A nanobody reading a bacterial surface: which side chains suit it?

A phenylalanine ring stands out on one strand of the target, with an arginine and an aspartate close by and a second phenylalanine near the chain's end. What should a binder set against such a mixed patch of grease and charge? The target is the YetF domain-containing protein from Bacillales, and the binder is a nanobody. The structures and the verdicts on binding here are all computed judgments of interface quality; no experiment stands behind them.

Target sequence: MPSKGVSVPVTLIRDGEVLWEEIIDMGFNESLLKSQLNTQNIIDYKDVFIAEWLQGDGLFLQLFKN
Starting nanobody, the first template: QVQLVESGGGLVQAGGSLRLSCAASGITFSTGVMGWYRQAPGKERELVAGIASAIDYLYYADSVKGRFTISRDNAKNTVYLQMNSLKPEDTAVYYCAANSRSSPTTNYWGQGTQVTVSS

The two are predicted to dock like this:
Amino acid sequence: MPSKGVSVPVTLIRDGEVLWEEIIDMGFNESLLKSQLNTQNIIDYKDVFIAEWLQGDGLFLQLFKN
Amino acid sequence: QVQLVESGGGLVQAGGSLRLSCAASGITFSTGVMGWYRQAPGKERELVAGIASAIDYLYYADSVKGRFTISRDNAKNTVYLQMNSLKPEDTAVYYCAANSRSSPTTNYWGQGTQVTVSS
Repeated sequence: MPSKGVSVPVTLIRDGEVLWEEIIDMGFNESLLKSQLNTQNIIDYKDVFIAEWLQGDGLFLQLFKN
Repeated sequence: QVQLVESGGGLVQAGGSLRLSCAASGITFSTGVMGWYRQAPGKERELVAGIASAIDYLYYADSVKGRFTISRDNAKNTVYLQMNSLKPEDTAVYYCAANSRSSPTTNYWGQGTQVTVSS
């Protein structure tokens, strides 16, 4: 159903911790999450303050050191 | 076009207070992530306080807990950093950073505002 043409971001990592229920609910797995992080040169989840997924746009990252 | 404009920096004696402002245009804060970062000479730019609005979450670095308070005013599309009990170690350029729903893989940065704390 096309509502207002805006997707809601899904938080996948918060304060260095992966929100695994959100990962699974989206149909992701750890391999796919790691692939997405690696495209932005992030190896360690603990470096991530916030990771948000927006369908159509991809993964947004905000890091503790940037 | 997204623009972030920091203001409120300056020279202050140790123990003093400053309030930084980050006024945004071209972005809404209701679902975004906002952060105040700082960079001291010779150091990496580090997050000192953040708001993740979609999950109503506030973050403070250990070095500023109890002294700094992040807040926002959605009507003015502005985020604030209240800095109390300032120490010389807080001396840095402070940057506002934000994401955008229209460009979620891009952080937007202001030009920074200098905070200098003298003893």

Numbers simply count along each chain, not by an antibody scheme. The ring is target Phe49. In the starting model, the binder's Val33 (CDR1), Leu47 (framework), Tyr57 and Tyr59 (both CDR2) all pack on it. Leu47 also pairs backbone to backbone with target Phe64, and Arg45 does the same with target Asn66. Each variant below is made from the template, the best design so far, and replaces it only if predicted binding improves.

Binder Tyr59 packs on target Phe49 and Phe64. What does the swap Tyr59 to Asn do? Predicted binding is weaker, and the template stays. The model no longer places the binder with confidence, so there are no new contacts to read. Asparagine is smaller and has no aromatic ring, which probably leaves the two phenylalanines poorly covered.

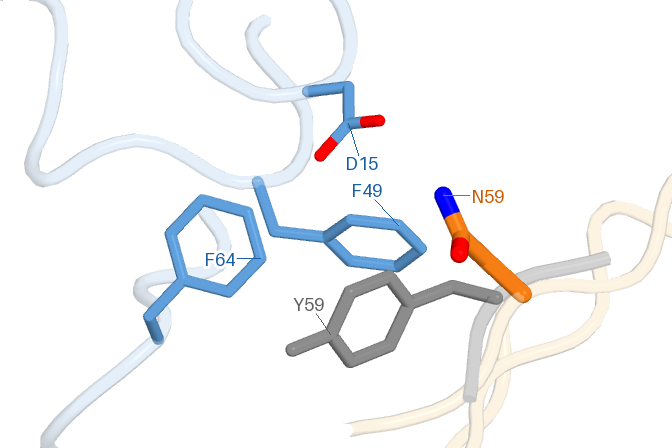
Tyr59 to Asn, laid onto the earlier design's pose, with the old side chain gray, the new one orange and target Asp15, Phe49 and Phe64 blue. Each close-up shows one of several predicted models, with close polar atoms joined by dashes; the description keeps to bonds found in a majority of the models.

Now take four swaps at once: Ala54 to Ile, Ile55 to Pro, Asn99 to Gln and Thr105 to Leu. In CDR2, Ala54 grazes target Glu52 and Ile55 packs on Thr11 and Arg14; in CDR3, Asn99 packs on Phe60 and Thr105 lightly meets Asp57, Leu59 and Phe60. Does the set help? It underperforms the template in silico, and its docking is uncertain. Proline is smaller than isoleucine and may cover Thr11 and Arg14 less well, but the four effects cannot be separated.

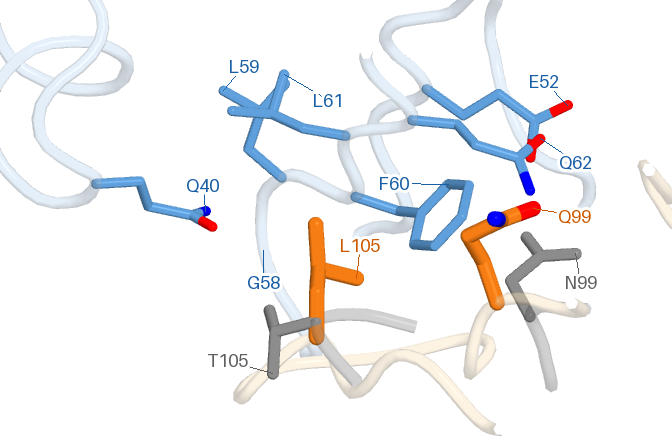
Asn99 to Gln and Thr105 to Leu, laid onto the earlier design's pose, near target Glu52, Leu59, Phe60 and Gln62.

If asparagine is too polar for position 59, would a greasy residue do? Tyr59 to Val puts one against Phe49 and Phe64. Predicted binding is again weaker than the template's, with no reliable placement. Valine is hydrophobic but small and not aromatic, so grease alone is probably not enough here.

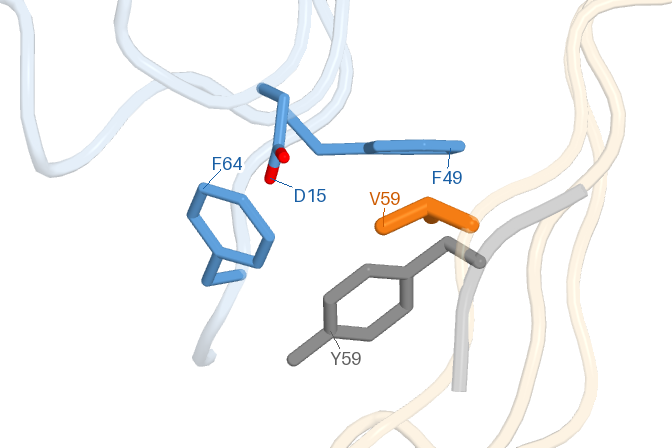
Tyr59 to Val, near target Asp15, Phe49 and Phe64.

What about Val33 to His, Tyr57 to Phe, Tyr59 to Ile and Asn99 to Tyr together? Val33 packs on target Phe49, Ile50, Phe60 and Gln62. Tyr57 packs on Arg14, Asp15 and Phe49 and hydrogen-bonds to Asp15. Tyr59 covers Phe49 and Phe64, and Asn99 covers Phe60. The variant loses to the template in silico, and the model settles on no trustworthy pose. Phenylalanine cannot make tyrosine's hydrogen bond to Asp15, a likely cost among several possible ones.

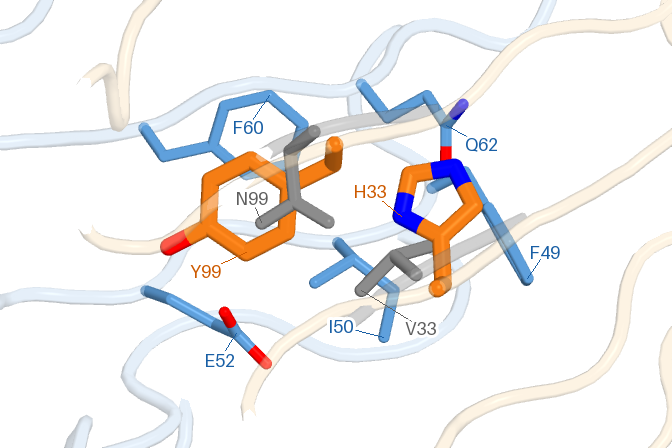
Val33 to His and Asn99 to Tyr, laid onto the earlier design's pose, near target Phe49, Ile50, Glu52, Phe60 and Gln62.

Gly50, in CDR2, only brushes target Phe49, and Thr105 lightly meets Asp57, Leu59 and Phe60. Can they become Gly50 to Gln and Thr105 to Pro? Predicted binding is weaker, and the interface is not confidently modelled. Glutamine adds a long side chain where glycine has none, so crowding is a fair guess, though either swap could be at fault.

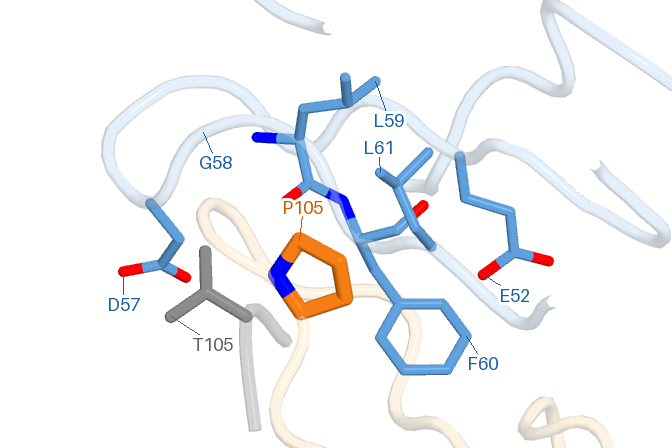
Thr105 to Pro, laid onto the earlier design's pose, near target Asp57, Leu59, Phe60 and Leu61.

Consider Val33 to Tyr, Ala52 to Ile, Tyr57 to Glu and Pro104 to Tyr. Val33 and Tyr57 hold the contacts already described, Ala52 packs on target Ile50, and Pro104 packs on Leu54 and Asp57. Better or worse? Worse than the template, by prediction, and without a dependable pose. Glutamate at 57 would bring a negative charge towards the negative Asp15, which may repel it; the other three swaps remain possible culprits.

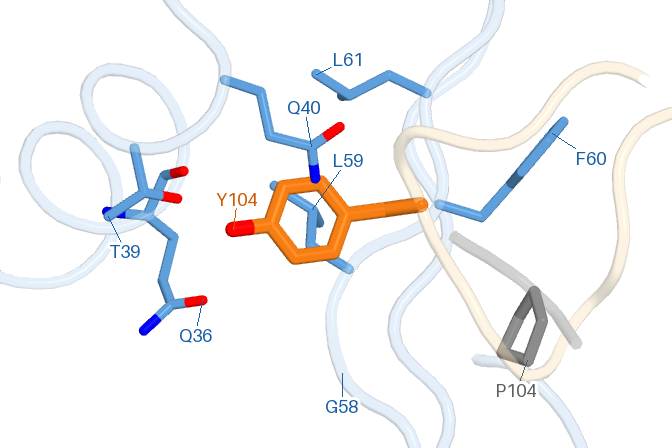
Pro104 to Tyr, laid onto the earlier design's pose, near target Gln40, Leu59, Phe60 and Leu61.

Position 57 returns with Tyr57 to His, paired with Asn107 to Pro. Tyr57 packs on target Arg14, Asp15 and Phe49 and hydrogen-bonds to Asp15, while the side chain of Asn107, in CDR3, hydrogen-bonds to the backbone of Leu61. How does the pair fare? Predicted binding is far stronger, and both swaps enter the template. His57 keeps Arg14, Asp15 and the hydrogen bond but gives up Phe49; Pro107 merely grazes Asn66. Elsewhere, Asn99 gains hydrogen bonds to Gln62 and to the backbone of Leu61, and Arg101 trades its bond to the backbone of Ser7 for a salt bridge with Asp57. Pro104 no longer packs on Asp57. Histidine can carry positive charge, which may suit Asp15, but the pair shares the credit.

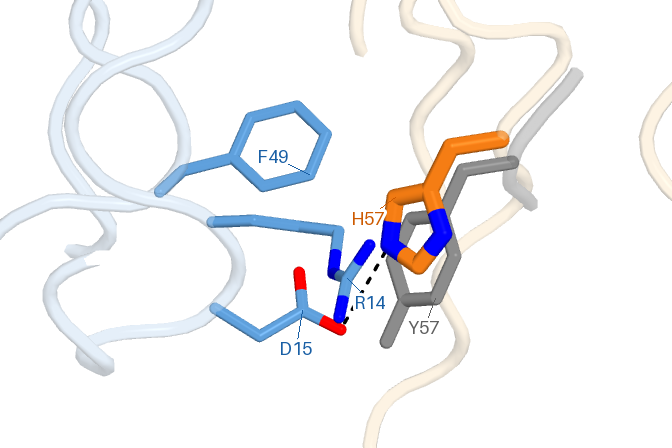
Tyr57 to His, near target Arg14, Asp15 and Phe49.

Would small changes be safe: Val33 to Leu, Met34 to Val, Gly50 to Ser and Ala54 to Val? Val33 now packs on target Phe49, Ile50 and Gln62, and its backbone hydrogen-bonds to Gln62. Met34 touches Phe49 and Gln62 lightly, Gly50 skims Phe49, and Ala54 skims Pro9 and Glu52. Predicted binding is far weaker, and the pose is lost. Three of the four swaps add bulk, which may crowd the interface, but nothing isolates the cause.

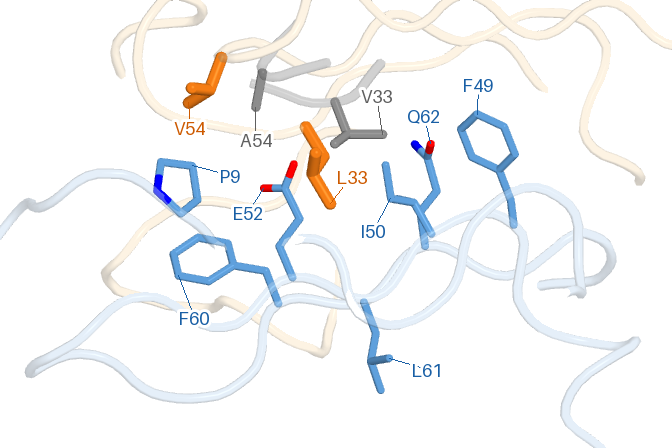
Val33 to Leu and Ala54 to Val, near target Pro9, Phe49, Ile50, Glu52 and Gln62.

Ser103, in CDR3, has no lasting contact with the target. Does Ser103 to Arg matter? It outperforms the template in silico and is carried forward. Yet Arg103 also finds no steady partner, and Arg101 loses its salt bridge with Asp57. The contacts do not explain the gain.

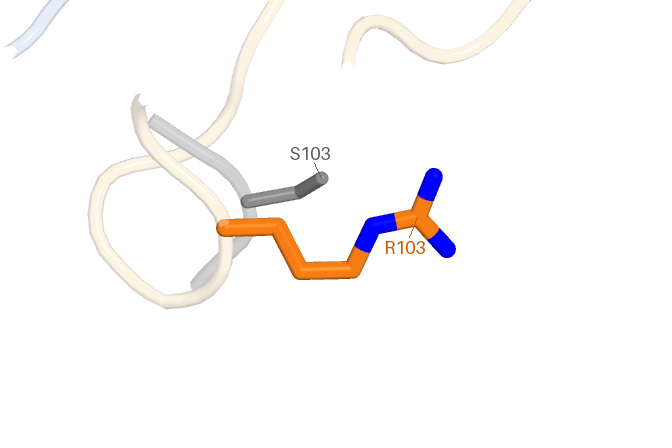
Ser103 to Arg, with no target residue close enough to be drawn.

Next come Met34 to Ile, Tyr59 to His, Arg101 to Val and Ser102 to Arg. Met34 lightly touches target Phe49 and Gln62, Tyr59 packs on Phe49 and Phe64, Arg101 packs on Leu54, and Ser102 contacts nothing steadily. What is the verdict? Predicted binding is stronger, and all four join the template. His59 still packs on both phenylalanines, and Ile34 keeps the light touches. Val101 and Arg102 hold no steady contact. Thr105 gains a backbone pairing with Leu61, while Glu44 loses a salt bridge with Lys65 and Asn99 loses its bonds to Leu61 and Gln62. Histidine is aromatic too, which probably lets it stand in for tyrosine; which swap brings the gain is unknown.

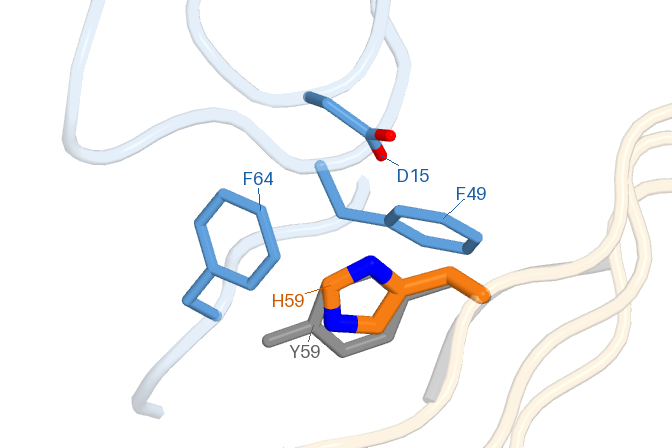
Tyr59 to His, near target Asp15, Phe49 and Phe64.

Could Gly35 to Ser, Ile55 to His, His57 to Tyr and Pro107 to Met add more? Gly35 grazes target Gln62, Ile55 packs on Thr11 and Arg14, His57 holds Arg14 and Asp15, and Pro107 now packs on Phe60 and Gln62. The variant falls far below the template in predicted binding. Ser35 gains a hydrogen bond to Gln62, and Tyr57 makes the same contacts as His57. But His55 barely reaches Arg14, and Met107 keeps only Gln62. Val33 loses Phe49, Thr105 loses its pairing with Leu61, and Tyr37 gains packing on Asn66. Losing the greasy isoleucine is a plausible part of the harm.

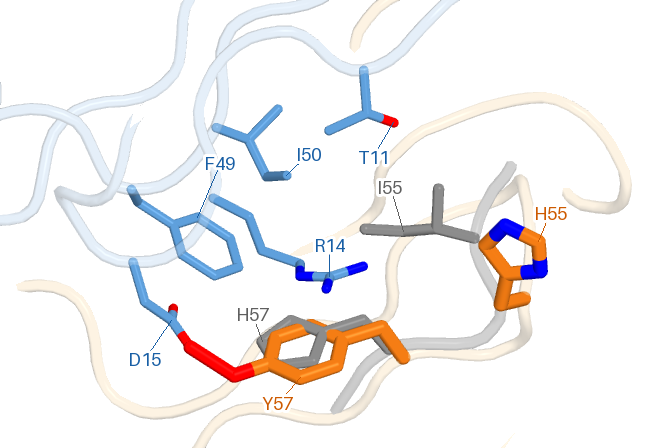
His57 to Tyr and Ile55 to His, near target Thr11, Arg14, Asp15 and Phe49.

Ala54 grazes target Pro9, Thr11 and Glu52. With a negative glutamate there, does Ala54 to Lys pay off? No: predicted binding is far weaker. Lys54 touches the same residues, plus Val8, just as lightly, and forms no salt bridge. The contacts leave the size of the drop unexplained, though lysine's length may be awkward here.

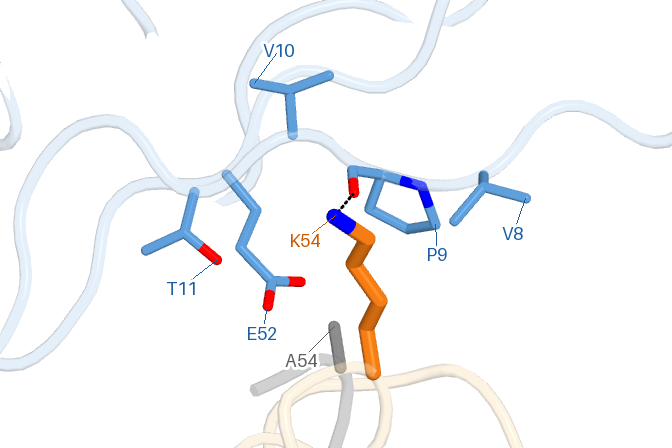
Ala54 to Lys, near target Val8, Pro9, Thr11 and Glu52.

How much does Asn99 matter? It now hydrogen-bonds to target Glu52 and packs on Phe60. Asn99 to Gly is tried with Leu58 to Ile, at a CDR2 position without steady contact. Predicted binding is essentially unchanged, so the template stands. Gly99 only brushes Phe60, and Ile58 still touches nothing steadily, but His59 gains packing on Asp15 and Val101 on Pro9 and Glu52. Those gains may offset the loss.

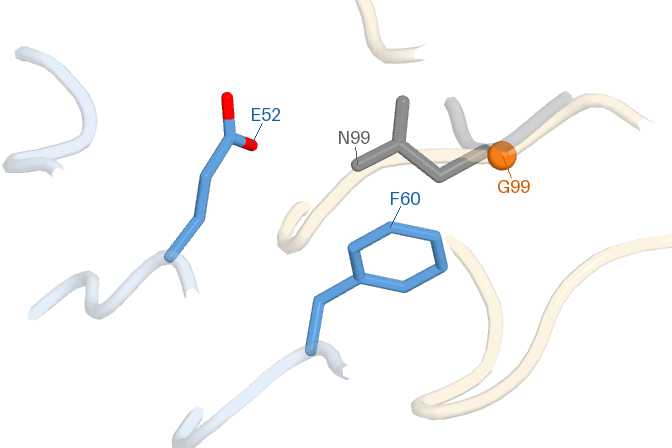
Asn99 to Gly, near target Glu52 and Phe60.

What if position 99 turns acidic? Asn99 to Asp arrives with Ala97 to Gly, Arg102 to Leu and Thr106 to Val. Asn99 holds target Glu52 and Phe60, Ala97 skims Gln62, Thr106 skims Gln40, Phe60 and Leu61, and Arg102 has no steady contact. In silico the variant does far worse, with no pose to rely on. Aspartate and Glu52 are both negative, so repulsion is likely, though not proven to be the cause.

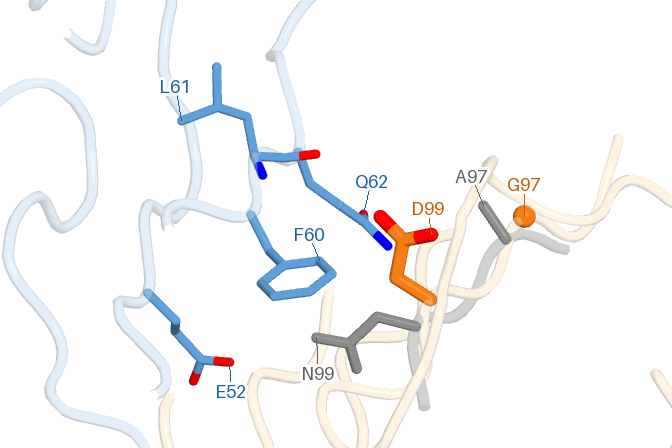
Asn99 to Asp and Ala97 to Gly, near target Glu52, Phe60, Leu61 and Gln62.

Now try His59 to Tyr, Asn99 to Gln, Thr105 to Ile and Pro107 to Asn. His59 packs on target Phe49 and Phe64, and Asn99 holds Glu52 and Phe60. Thr105 packs on Leu59 and pairs with the backbone of Leu61, while Pro107 packs on Phe60 and Gln62. Does the template survive? It does, as predicted binding is weaker. Tyr59 keeps both phenylalanines, but Gln99 loses Glu52. Ile105 moves to Asp57 and Phe60 and drops the Leu61 pairing, and Asn107 barely meets Leu61 and Asn66. The lost CDR3 contacts probably contribute.

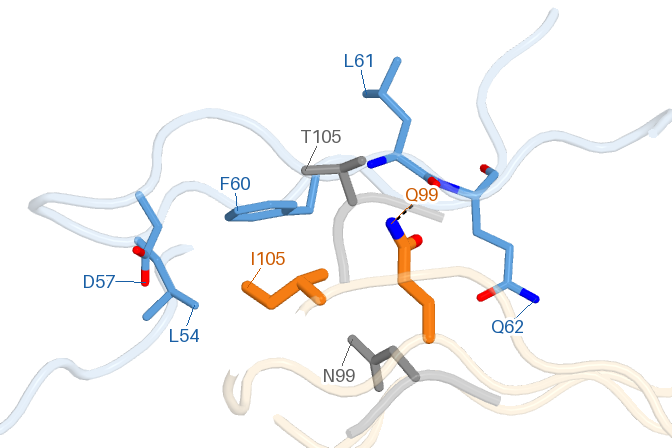
Thr105 to Ile and Asn99 to Gln, with the old binder laid onto the new pose, near target Asp57, Phe60, Leu61 and Gln62.

Glycine at 99 gets another test: Asn99 to Gly with Ala97 to Ser. Asn99 still holds target Glu52 and Phe60, and Ala97 grazes Gln62. Any change? Predicted binding is level with the template, which is kept. Ser97 hydrogen-bonds to Gln62, Gly99 only grazes Phe60, and Val101 packs on Pro9, Glu52 and Trp53, while Thr105 loses its pairing with Leu61. Gains and losses may roughly cancel.

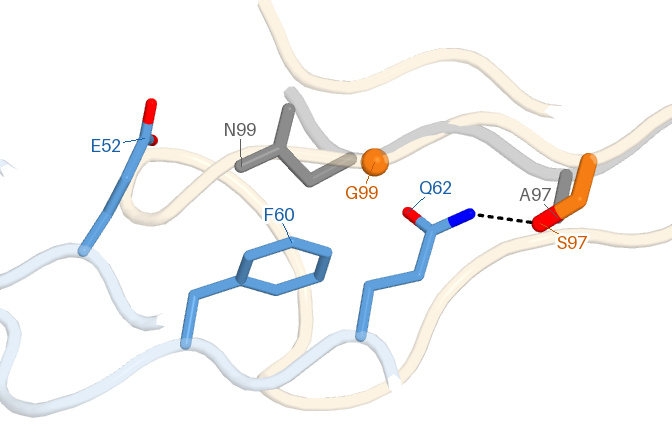
Asn99 to Gly and Ala97 to Ser, near target Glu52, Phe60 and Gln62.

Last, Gly35 to Tyr joins His59 to Tyr. Gly35 merely grazes target Gln62, and His59 packs on Phe49 and Phe64. Is there room? Predicted binding is far weaker, and the pose is no longer credible. Tyrosine is very large beside glycine, so crowding at 35 is a reasonable suspicion, although the pair is not separated.

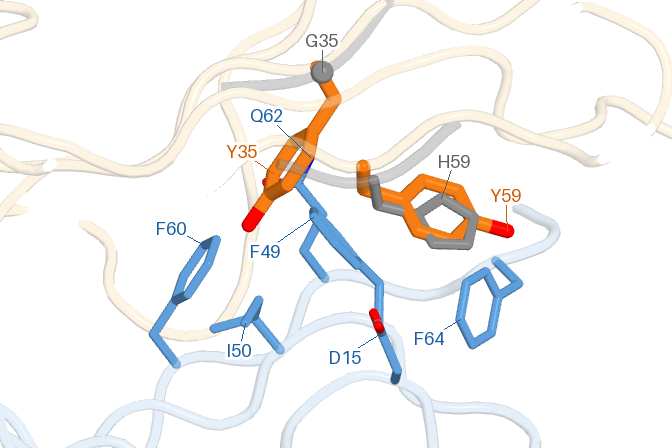
His59 to Tyr and Gly35 to Tyr, laid onto the earlier design's pose, near target Phe49, Ile50, Gln62 and Phe64.

The overall best is therefore the template carrying Met34 to Ile, Tyr57 to His, Tyr59 to His, Arg101 to Val, Ser102 to Arg, Ser103 to Arg and Asn107 to Pro. Its predicted binding is far stronger than the start's, with moderate confidence in the interface.

Best design: QVQLVESGGGLVQAGGSLRLSCAASGITFSTGVIGWYRQAPGKERELVAGIASAIDHLHYADSVKGRFTISRDNAKNTVYLQMNSLKPEDTAVYYCAANSVRRPTTPYWGQGTQVTVSS

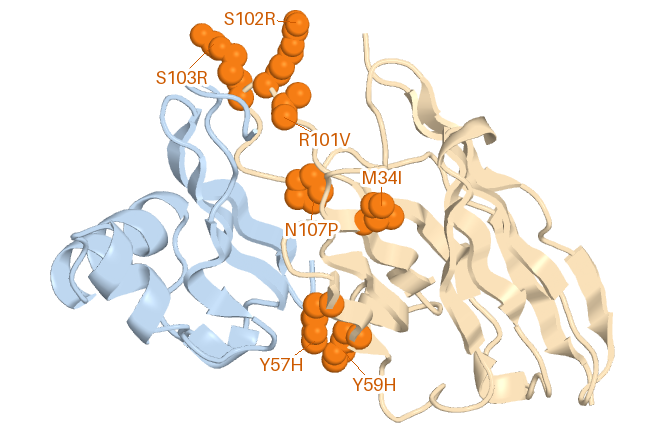
The whole final complex, with the target pale blue, the binder pale orange and the side chains that differ from the start shown as orange spheres.

What does this target want from a binder? Around target Phe49 and Phe64, the predictions favor an aromatic residue at 59: histidine sits in the best design, while asparagine and valine each fail alone. At 57 they favor a side chain that can hydrogen-bond to Asp15, with histidine preferred, though it was never tested alone; phenylalanine and glutamate appear only in weaker sets. Val33, Ala52 and Ile55 supply modest hydrophobic contact, and every set that replaces one of them does worse. Small residues look wise at 35, 50 and 54, where only lysine at 54 has been tested by itself. In CDR3, position 99 seems to tolerate glycine, but aspartate facing Glu52 is a poor bet. Threonine at 105 and proline at 107 belong to the best design, and the sets that change them lose. The framework's Leu47 and Arg45 keep their backbone pairings with Phe64 and Asn66, and were never varied. The arginines at 102 and 103 come with gains that their contacts do not explain, so they are better treated as clues than as rules.